The starting design is a 90-residue minibinder that sits against its target in the model, touching it with loops, strands and two helices. The target is NADH ubiquinone oxidoreductase from Rhodobacterales, or possibly one domain of it.

Target sequence: MIDRFTRRGALALLIALPAALQARDMTIDDFTGDAAARWRFFTDQVMGGVSTGTLTFGTLDGEAAMQITGDVSTENRGGFVQARHDLPGGLPSDTSALRIRALGNGQRYFLHLRTSGMMLPGQYWQAGFDAGPDWSEVTLPLSAFKPSGNLVRRPPSGDTIRSVALVAYGRDHQAEVALSRIDAL

Starting binder sequence: MEELEFDVEDVEDGGDPFFLIVISEEGKVKEVLAPATKEFFRKLLEFMEKFGSNARLVYDGFDLKIILKTDEEAEELVKDLEEYIKELRR

Here is the predicted structure of the unmutated complex.
């Protein structure tokens, strides 16, 4: 019996090499190593809000992850907790989407992007996702991000992105959301 | 580096917090985590008035920077900003 499995395995490897070399994915974070040094956590307390939370790093359901837990309150014009990763060199200019691997308590959470060339500090682009109880991948096209205000700009492009944040936002809820991966596609 | 000119009344509340970078020409650098609200920008401009032309407000599309002549001016501004931000937590 000719071992077609071995020859097919070799051919599949050759085919996979071109696909792997053409992969445009860039890992923003896989939460290994010193991930805590790459993320800054803050709440609406900077603006007088009363939300609370913590940012933790470790193994969650078998994956290295960053997790936000907390109580989001809209009191005092607040309503968020967030973790932000700076991207001073941006992302590849041909980035079309962000892909995250997320786990949570079934609530809706958001990514915020900040871009160079925004008119005022604090402006952001936002896209939401639901974080279910099992690890899953979610792809968020850059074109799906919405601006935070009236100063409308072109949608984010990879080379203009300067930070990404995981945000629990916009209503009273208990936040419980983790990411084990963020990639630019 | 471009100097920022804007009308505080054009600021929409609900922006993300941002890091305001206070820099002196003598070498001090301080970060202040700040709210992106009309009230904050109004207060910032008020606190900067005492420095006159010694203070420059610069925004590069991401970081908001305030450049002052001396370390003492930068420390004074940082103290005023931090006291104001702390009062928001009443």
């Amino acid at each position: 019996m000719i071992d077609r499995f071995t020859r097919r395995g070799a051919l599949a490897l050759l085919i996979a090499l071109p696909a792997a070399l053409q992969a445009r994915d860039m890992t923003i974070d896989d939460f290994t190593g010193d991930a805590a040094a790459r993320w800054r956590f803050f709440t609406d307390q900077v603006m007088g809000g009363v939300s609370t939370g913590t940012l933790t790093f470790g193994t969650l359901d078998g994956e290295a992850a960053m997790q936000i837990t907390g109580d989001v309150s809209t009191e005092n014009r607040g309503g968020f907790v967030q973790a932000r990763h700076d991207l001073p060199g941006g992302l590849p200019s041909d980035t079309s989407a962000l892909r995250i691997r997320a786990l949570g308590n079934g609530q809706r959470y958001f990514l915020h992007l900040r871009t160079s060339g925004m008119m005022l500090p604090g402006q952001y682009w936002q896209a939401g996702f639901d974080a279910g109880p099992d690890w899953s991948e979610v792809t968020l096209p850059l074109s799906a991000f919405k601006p935070s205000g009236n100063l409308v700009r072109r949608p984010p492009s990879g080379d203009t992105i300067r930070s990404v944040a995981l945000v629990a936002y916009g209503r009273d809820h208990q936040a419980e959301v983790a990411l084990s991966r963020i990639d630019a596609l | 580096m471009e100097e920022l000119e804007f009308d505080v009344e054009d600021v929409e509340d609900g922006g993300d917090p941002f890091f305001l970078i206070v820099i002196s020409e003598e070498g001090k650098v301080k970060e202040v985590l700040a709210p992106a609200t009309k009230e904050f920008f109004r207060k910032l401009l008020e606190f900067m008035e005492k420095f006159g032309s010694n203070a420059r407000l610069v925004y590069d599309g991401f970081d908001l920077k305030i450049i002052l002549k001396t370390d003492e001016e930068a420390e004074e501004l940082v103290k005023d900003l931090e006291e104001y931000i702390k009062e928001l937590r009443r």

All structures and changes in binding described here are computed predictions, unconfirmed by experiment.

One binder loop places Asp16 among the target's Gln82, Arg84 and His112, and Pro17 against the target's Phe42, Val46 and Phe80. The binder's Leu33, Pro35, Ile85 and Leu88 gather around a helical stretch of the target bearing Val46 and Met47. Elsewhere, the binder's Tyr59 and several other nonpolar or aromatic side chains meet the target loop running from Gly117 to Gly122. Each mutant is made from the best binder so far, the incumbent, and compared with it.

D16Y ranks far lower than the starting design. Tyrosine still hydrogen bonds to the target's Gln82 and His112, but the salt bridge to target Arg84 disappears, as does a backbone hydrogen bond to target Gly122. A bulky, neutral ring is probably a poor substitute for a carboxylate beside an arginine, even when it satisfies some of the same partners.

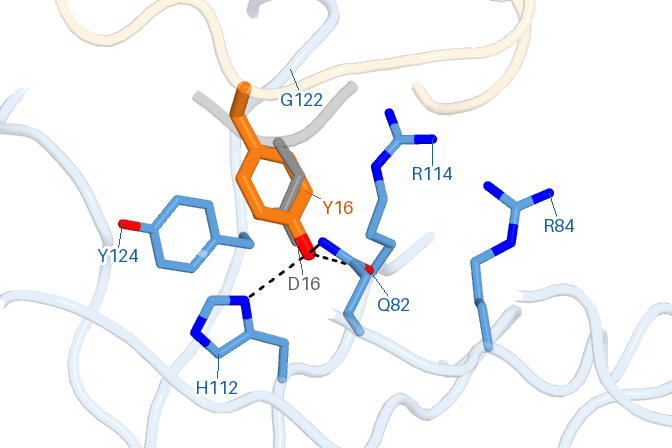
D16Y is shown with the old side chain in gray, the new one in orange, and target residues including Gln82, Arg84 and His112 in blue. These views use one predicted model apiece and draw its polar contacts as dashes; the text goes by what most predictions agree on, which may be fewer bonds.

F62Y/R89N outperforms the starting design in silico and becomes the incumbent. In a binder loop, Tyr62 lies against the target's Arg114 and Arg162 as phenylalanine did. In the binder's second helix, Asn89 preserves arginine's hydrogen bond to the backbone of target Gln45. Adding a hydroxyl and removing a positive charge may suit this arginine-rich surface, but the contacts do not explain the gain, and neither mutation can be credited alone.

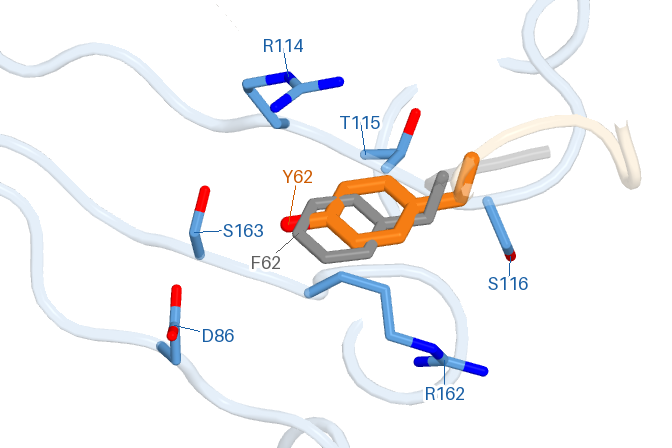
F62Y is shown with target residues including Asp86, Arg114 and Arg162.

P17Q underperforms the new incumbent by a wide margin in silico. The loop proline rests on the target's Phe42, Val46 and Phe80 while its backbone hydrogen bonds to target Arg84. With glutamine, the binder cannot be placed reliably. A flexible, polar residue plausibly sacrifices both the hydrophobic fit and the restraint that proline imposes on the loop.

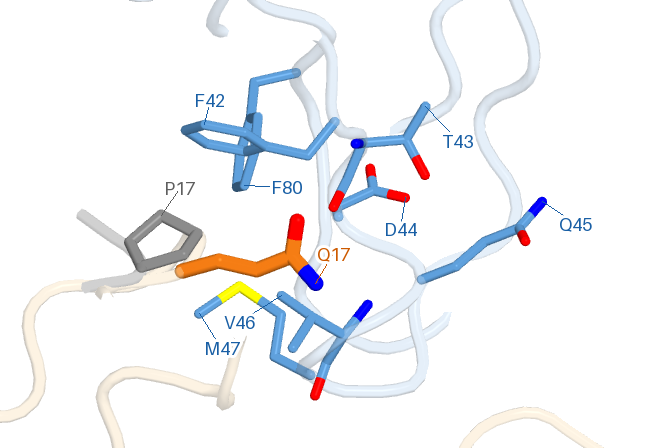
P17Q is overlaid on the incumbent's pose, near target Phe42, Val46 and Phe80.

The double mutant L64R/L88I ranks lower. On the binder's fourth strand, Arg64 makes fuller contact with target Pro121 than leucine did, but the binder's Phe18 loses its contact with that proline. In the second helix, Ile88 only grazes target Met47, which leucine covered. Either a charge beside a nonpolar loop or the altered branching at position 88 could be responsible.

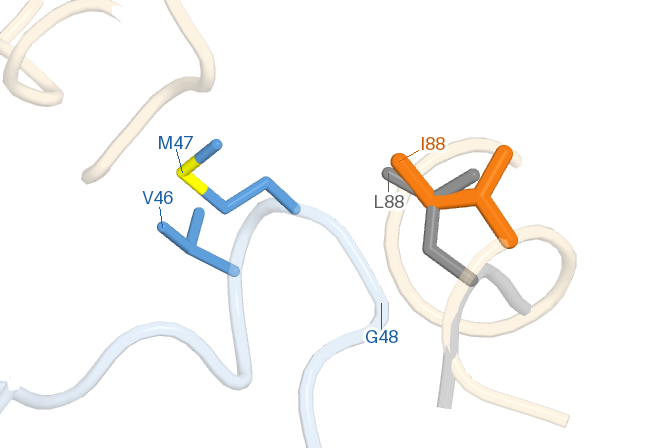
L88I is shown beside target Val46, Met47 and Gly48.

With E12H/F41Y, the binder underperforms in silico. Histidine at loop position 12 hydrogen bonds to the backbone of target Ser148, whereas glutamate reached that of target Asn150. In the binder's first helix, Tyr41 exchanges packing against target Pro121 for a hydrogen bond to its backbone. New hydrogen bonds need not repay the cost of stripping water from polar groups, although the two mutations cannot be separated here.

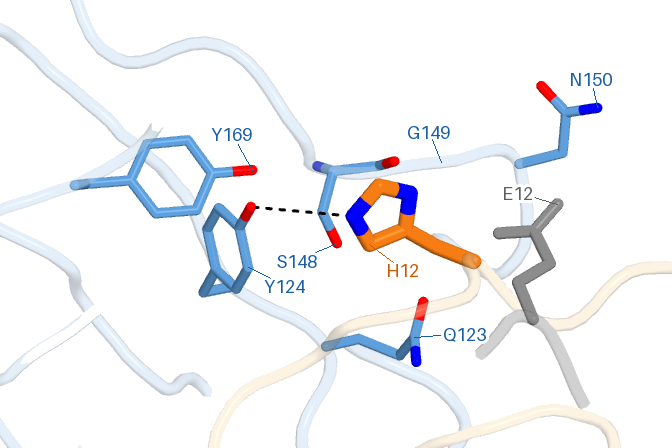
E12H is shown with target residues including Ser148, Gly149 and Asn150.

D16E ranks about level with the incumbent, so aspartate stays. Glutamate reproduces the salt bridge to target Arg84 and the hydrogen bonds to target Gln82, His112 and Gly122, with some rearrangement elsewhere. Taken with D16Y, this suggests that the site favors a carboxylate and can accommodate one extra methylene group.

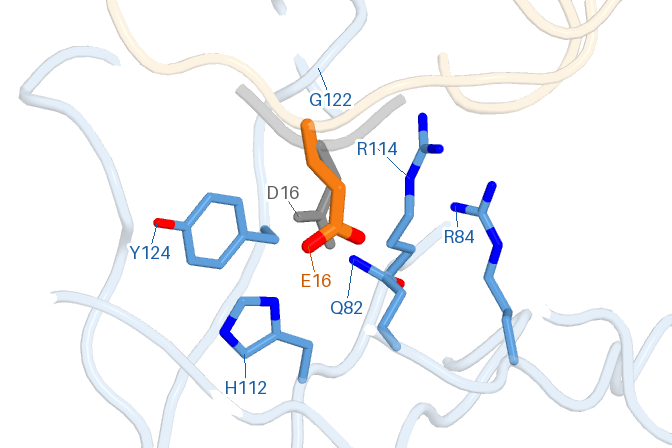
D16E is shown among target Gln82, Arg84, His112 and Tyr124.

N89Q leaves the ranking essentially unchanged and is not adopted. Glutamine, like asparagine and arginine before it, lies against target Gln45 and hydrogen bonds to its backbone. This position near the end of the binder's helix appears to accept either length of amide.

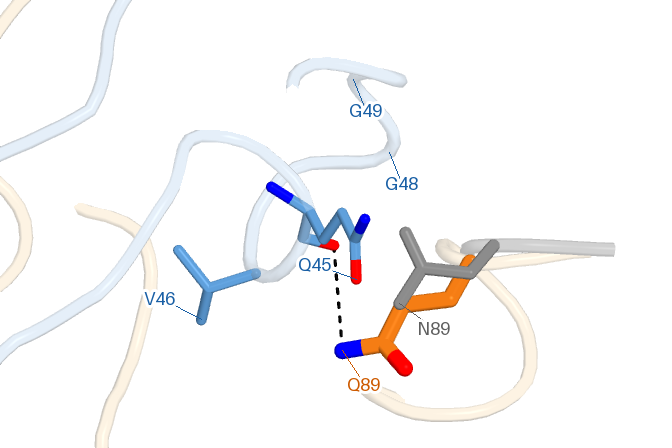
N89Q is shown near target Gln45, Val46, Gly48 and Gly49.

F47L/L81I performs about as well as the incumbent in silico and is set aside. These positions, in the binder's first and second helices, make no lasting contact with the target before or after mutation. Exchanging one hydrophobic residue for another away from the interface seems to matter little here.

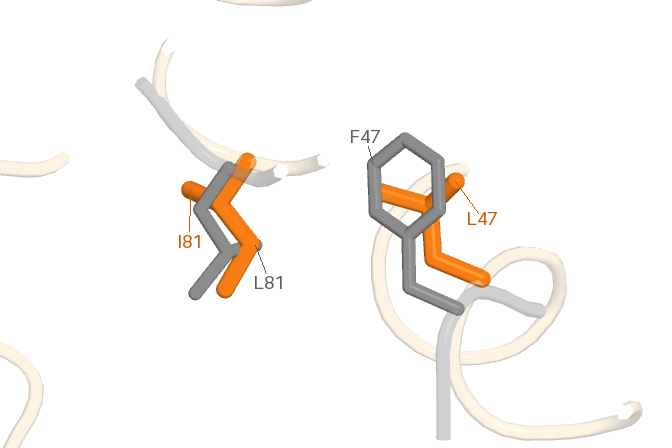
F47L/L81I is shown, with no target residue close enough to draw.

Y59W ranks higher and is carried forward alongside F62Y/R89N. On the binder's third strand, tryptophan lies along the same target residues as tyrosine: Met118, Met119, Leu120 and Pro121. It keeps the hydrogen bond to the backbone of target Met118 but gives up the one to Leu120. The binder's Asp10 and Tyr62 also gain contacts with target Leu120 and Met118, respectively. The broader indole ring probably covers this nonpolar loop well enough to outweigh the lost bond.

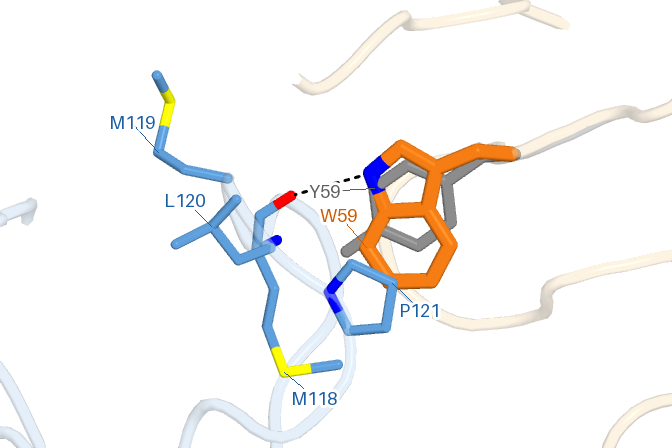
Y59W is shown along target Met118, Met119, Leu120 and Pro121.

A36G/R90V ranks far below this incumbent. The binder's Ala36 only brushes target Pro121 and Gly122, and glycine brushes Gly122 alone. Neither arginine nor valine at the binder's terminus engages the target steadily. The contacts do not account for so large a drop, though glycine might loosen the loop that carries the binder's Pro35.

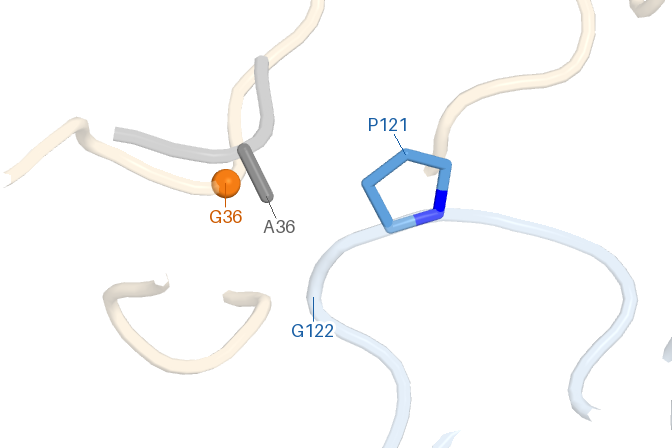
A36G is shown beside target Pro121 and Gly122.

P17F/N89H underperforms severely in silico. Phenylalanine reaches the same hydrophobic residues as proline, plus target Gln82, but its backbone hydrogen bond moves from target Arg84 to Arg114. Next door, the binder's Asp16 loses its backbone bond to target Gly122. The binder's His89 adds a hydrogen bond to target Gln45 and touches target Val46, which the binder's Ile85 relinquishes. Given P17Q, a distorted loop is the likelier cause, although histidine may contribute.

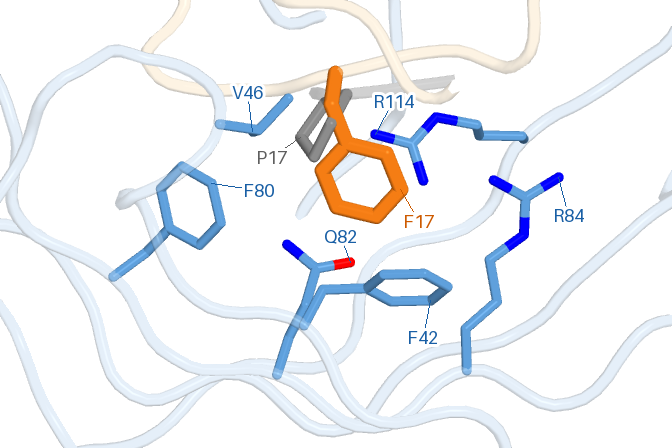
P17F is shown among target Phe42, Val46, Phe80, Arg84 and Arg114.

For D7A/E12K, the ranking is much lower. Binder position 7 makes only glancing contact with target Leu120 as either residue. The binder's Glu12 now just skims target Gly149 and Asn150, and lysine has no steady partner. Such marginal contacts explain little. Both loop mutations make the binder less negative, however, which may be unfavorable near the target's arginines.

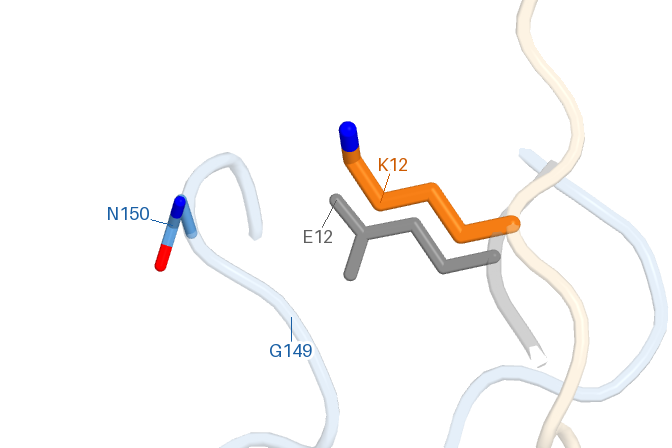
E12K is shown near target Gly149 and Asn150.

P35I/L88Q ranks lower than the incumbent. Isoleucine preserves the loop proline's contacts with target Val46 and Met47. The binder's Gln88, however, leaves target Met47 and merely grazes Gly48, while the binder's Ile85 loses target Val46. Thinner hydrophobic cover of this patch is a reasonable explanation, consistent with L64R/L88I, but neither mutant isolates position 88.

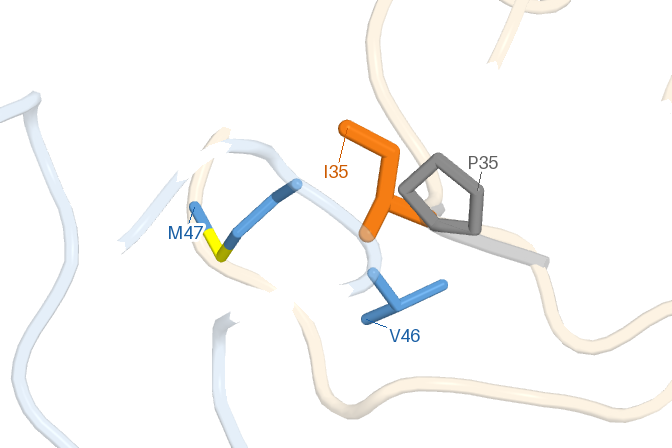
P35I is shown against target Val46 and Met47.

K86E makes no appreciable difference in silico, and lysine is retained. Neither side chain at this position in the binder's second helix holds a contact with the target. Making the binder more negative is evidently not enough in itself to improve predicted binding.

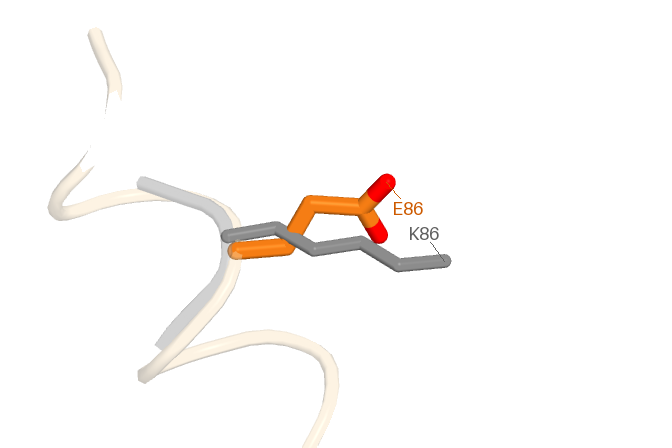
K86E is shown, with no target residue near enough to include.

E12Q/R90K ranks on a par with the incumbent and is not carried forward. The binder's Gln12 hydrogen bonds to target Asn150, which glutamate scarcely reached, and a salt bridge appears between binder Glu39 and target Arg77. The terminal lysine, like arginine, has no steady partner. The extra contacts bring no clear advantage, and a negative charge at position 12 appears dispensable.

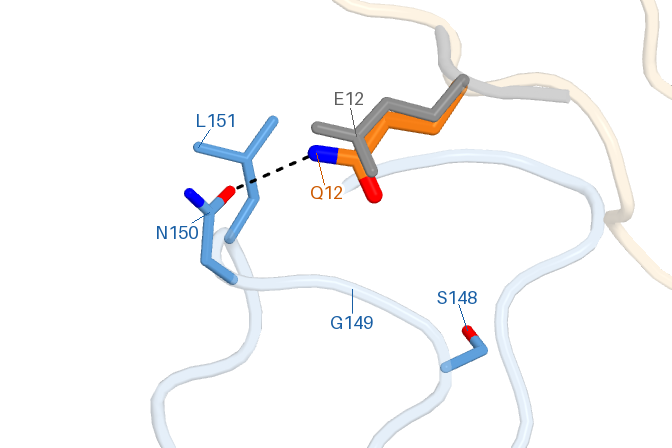
E12Q is shown beside target Ser148, Gly149, Asn150 and Leu151.

P35R greatly underperforms in silico. Proline in this binder loop nestles against target Val46 and Met47, whereas the arginine mutant yields no dependable model of the complex. A long, charged side chain is probably hard to accommodate on that nonpolar patch, and the loop may also miss proline's rigidity.

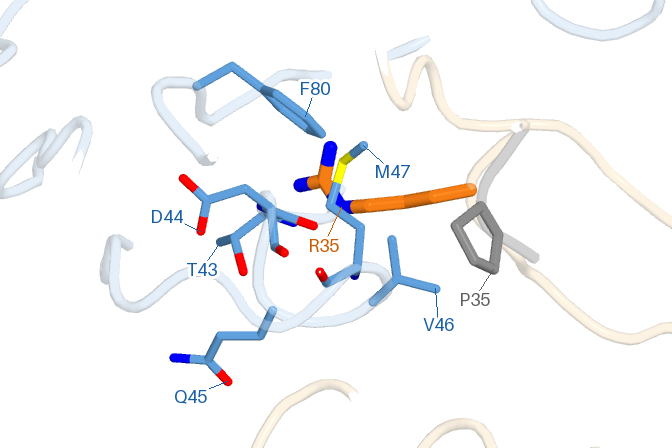
P35R is overlaid on the incumbent's pose, near target Gln45, Val46 and Met47.

D16I/P17Q ranks far lower. The original pair ties the binder loop to target Arg84 and the hydrophobic patch around target Phe42; the mutant's position is too uncertain to assign contacts. Because P17Q alone had a similar effect, the contribution of isoleucine is unknown, although removing the carboxylate would be expected to hurt.

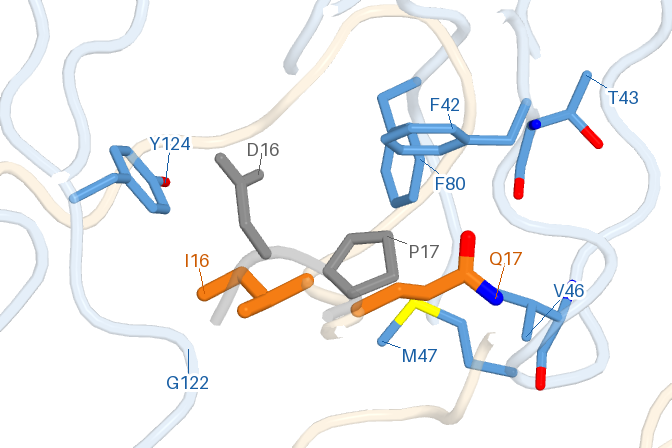
D16I/P17Q is overlaid on the incumbent's pose, near target Phe42, Val46, Phe80 and Tyr124.

F19Y roughly matches the incumbent in silico and does not replace it. On the binder's first strand, either ring lies against target Arg40. The hydroxyl adds no hydrogen bond to the target, suggesting that the shared aromatic ring supplies the contact.

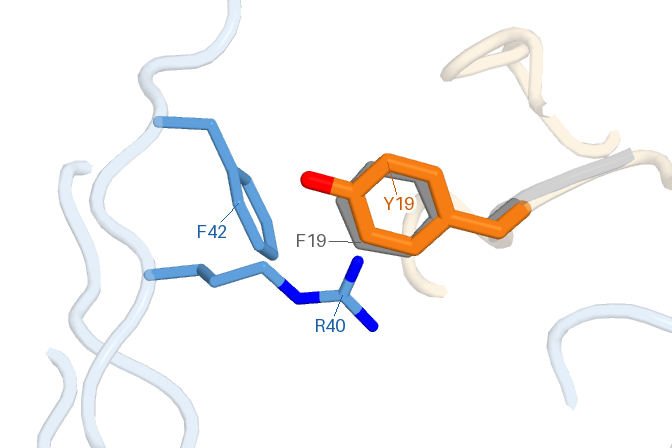
F19Y is shown beside target Arg40 and Phe42.

The best design overall is Y59W/F62Y/R89N, which ranks higher than the starting design and has a confidently predicted interface.

Final binder sequence: MEELEFDVEDVEDGGDPFFLIVISEEGKVKEVLAPATKEFFRKLLEFMEKFGSNARLVWDGYDLKIILKTDEEAEELVKDLEEYIKELNR

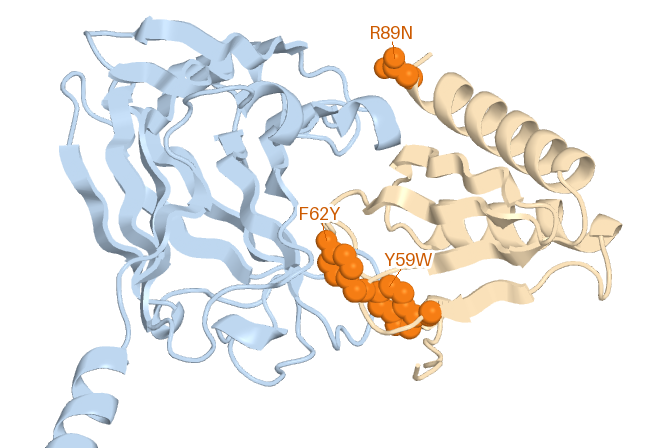
The final complex is shown with the target in pale blue, the binder in pale orange, and the side chains of Y59W/F62Y/R89N as orange spheres.

Against this target, the predictions favor a carboxylate at binder position 16, either aspartate or glutamate, to pair with the target's Arg84 and hydrogen bond to its Gln82 and His112. They favor proline at binder position 17, resting on the target's Phe42, Val46 and Phe80. The target's Val46 and Met47 appear best served by nonpolar cover, supplied by the binder's Leu33, Pro35, Ile85 and Leu88. Along the target loop from Met118 to Pro121, tryptophan is preferred to tyrosine at binder position 59. The binder's Tyr62 and Asn89 are favored as a pair, with glutamine a comparable choice at 89, and either phenylalanine or tyrosine serves at 19.

The predictions disfavor a bulky neutral residue at binder position 16, replacement of Pro17, and arginine at 35. With less certainty, because the mutations came in pairs, they also argue against replacing Leu88, introducing glycine at 36, or making the binder's acidic loop around positions 7 and 12 more positive. Added hydrogen bonds at the rim offer little predicted benefit in themselves, so the designs that rank highest preserve the central salt bridge and keep the target's hydrophobic patches covered.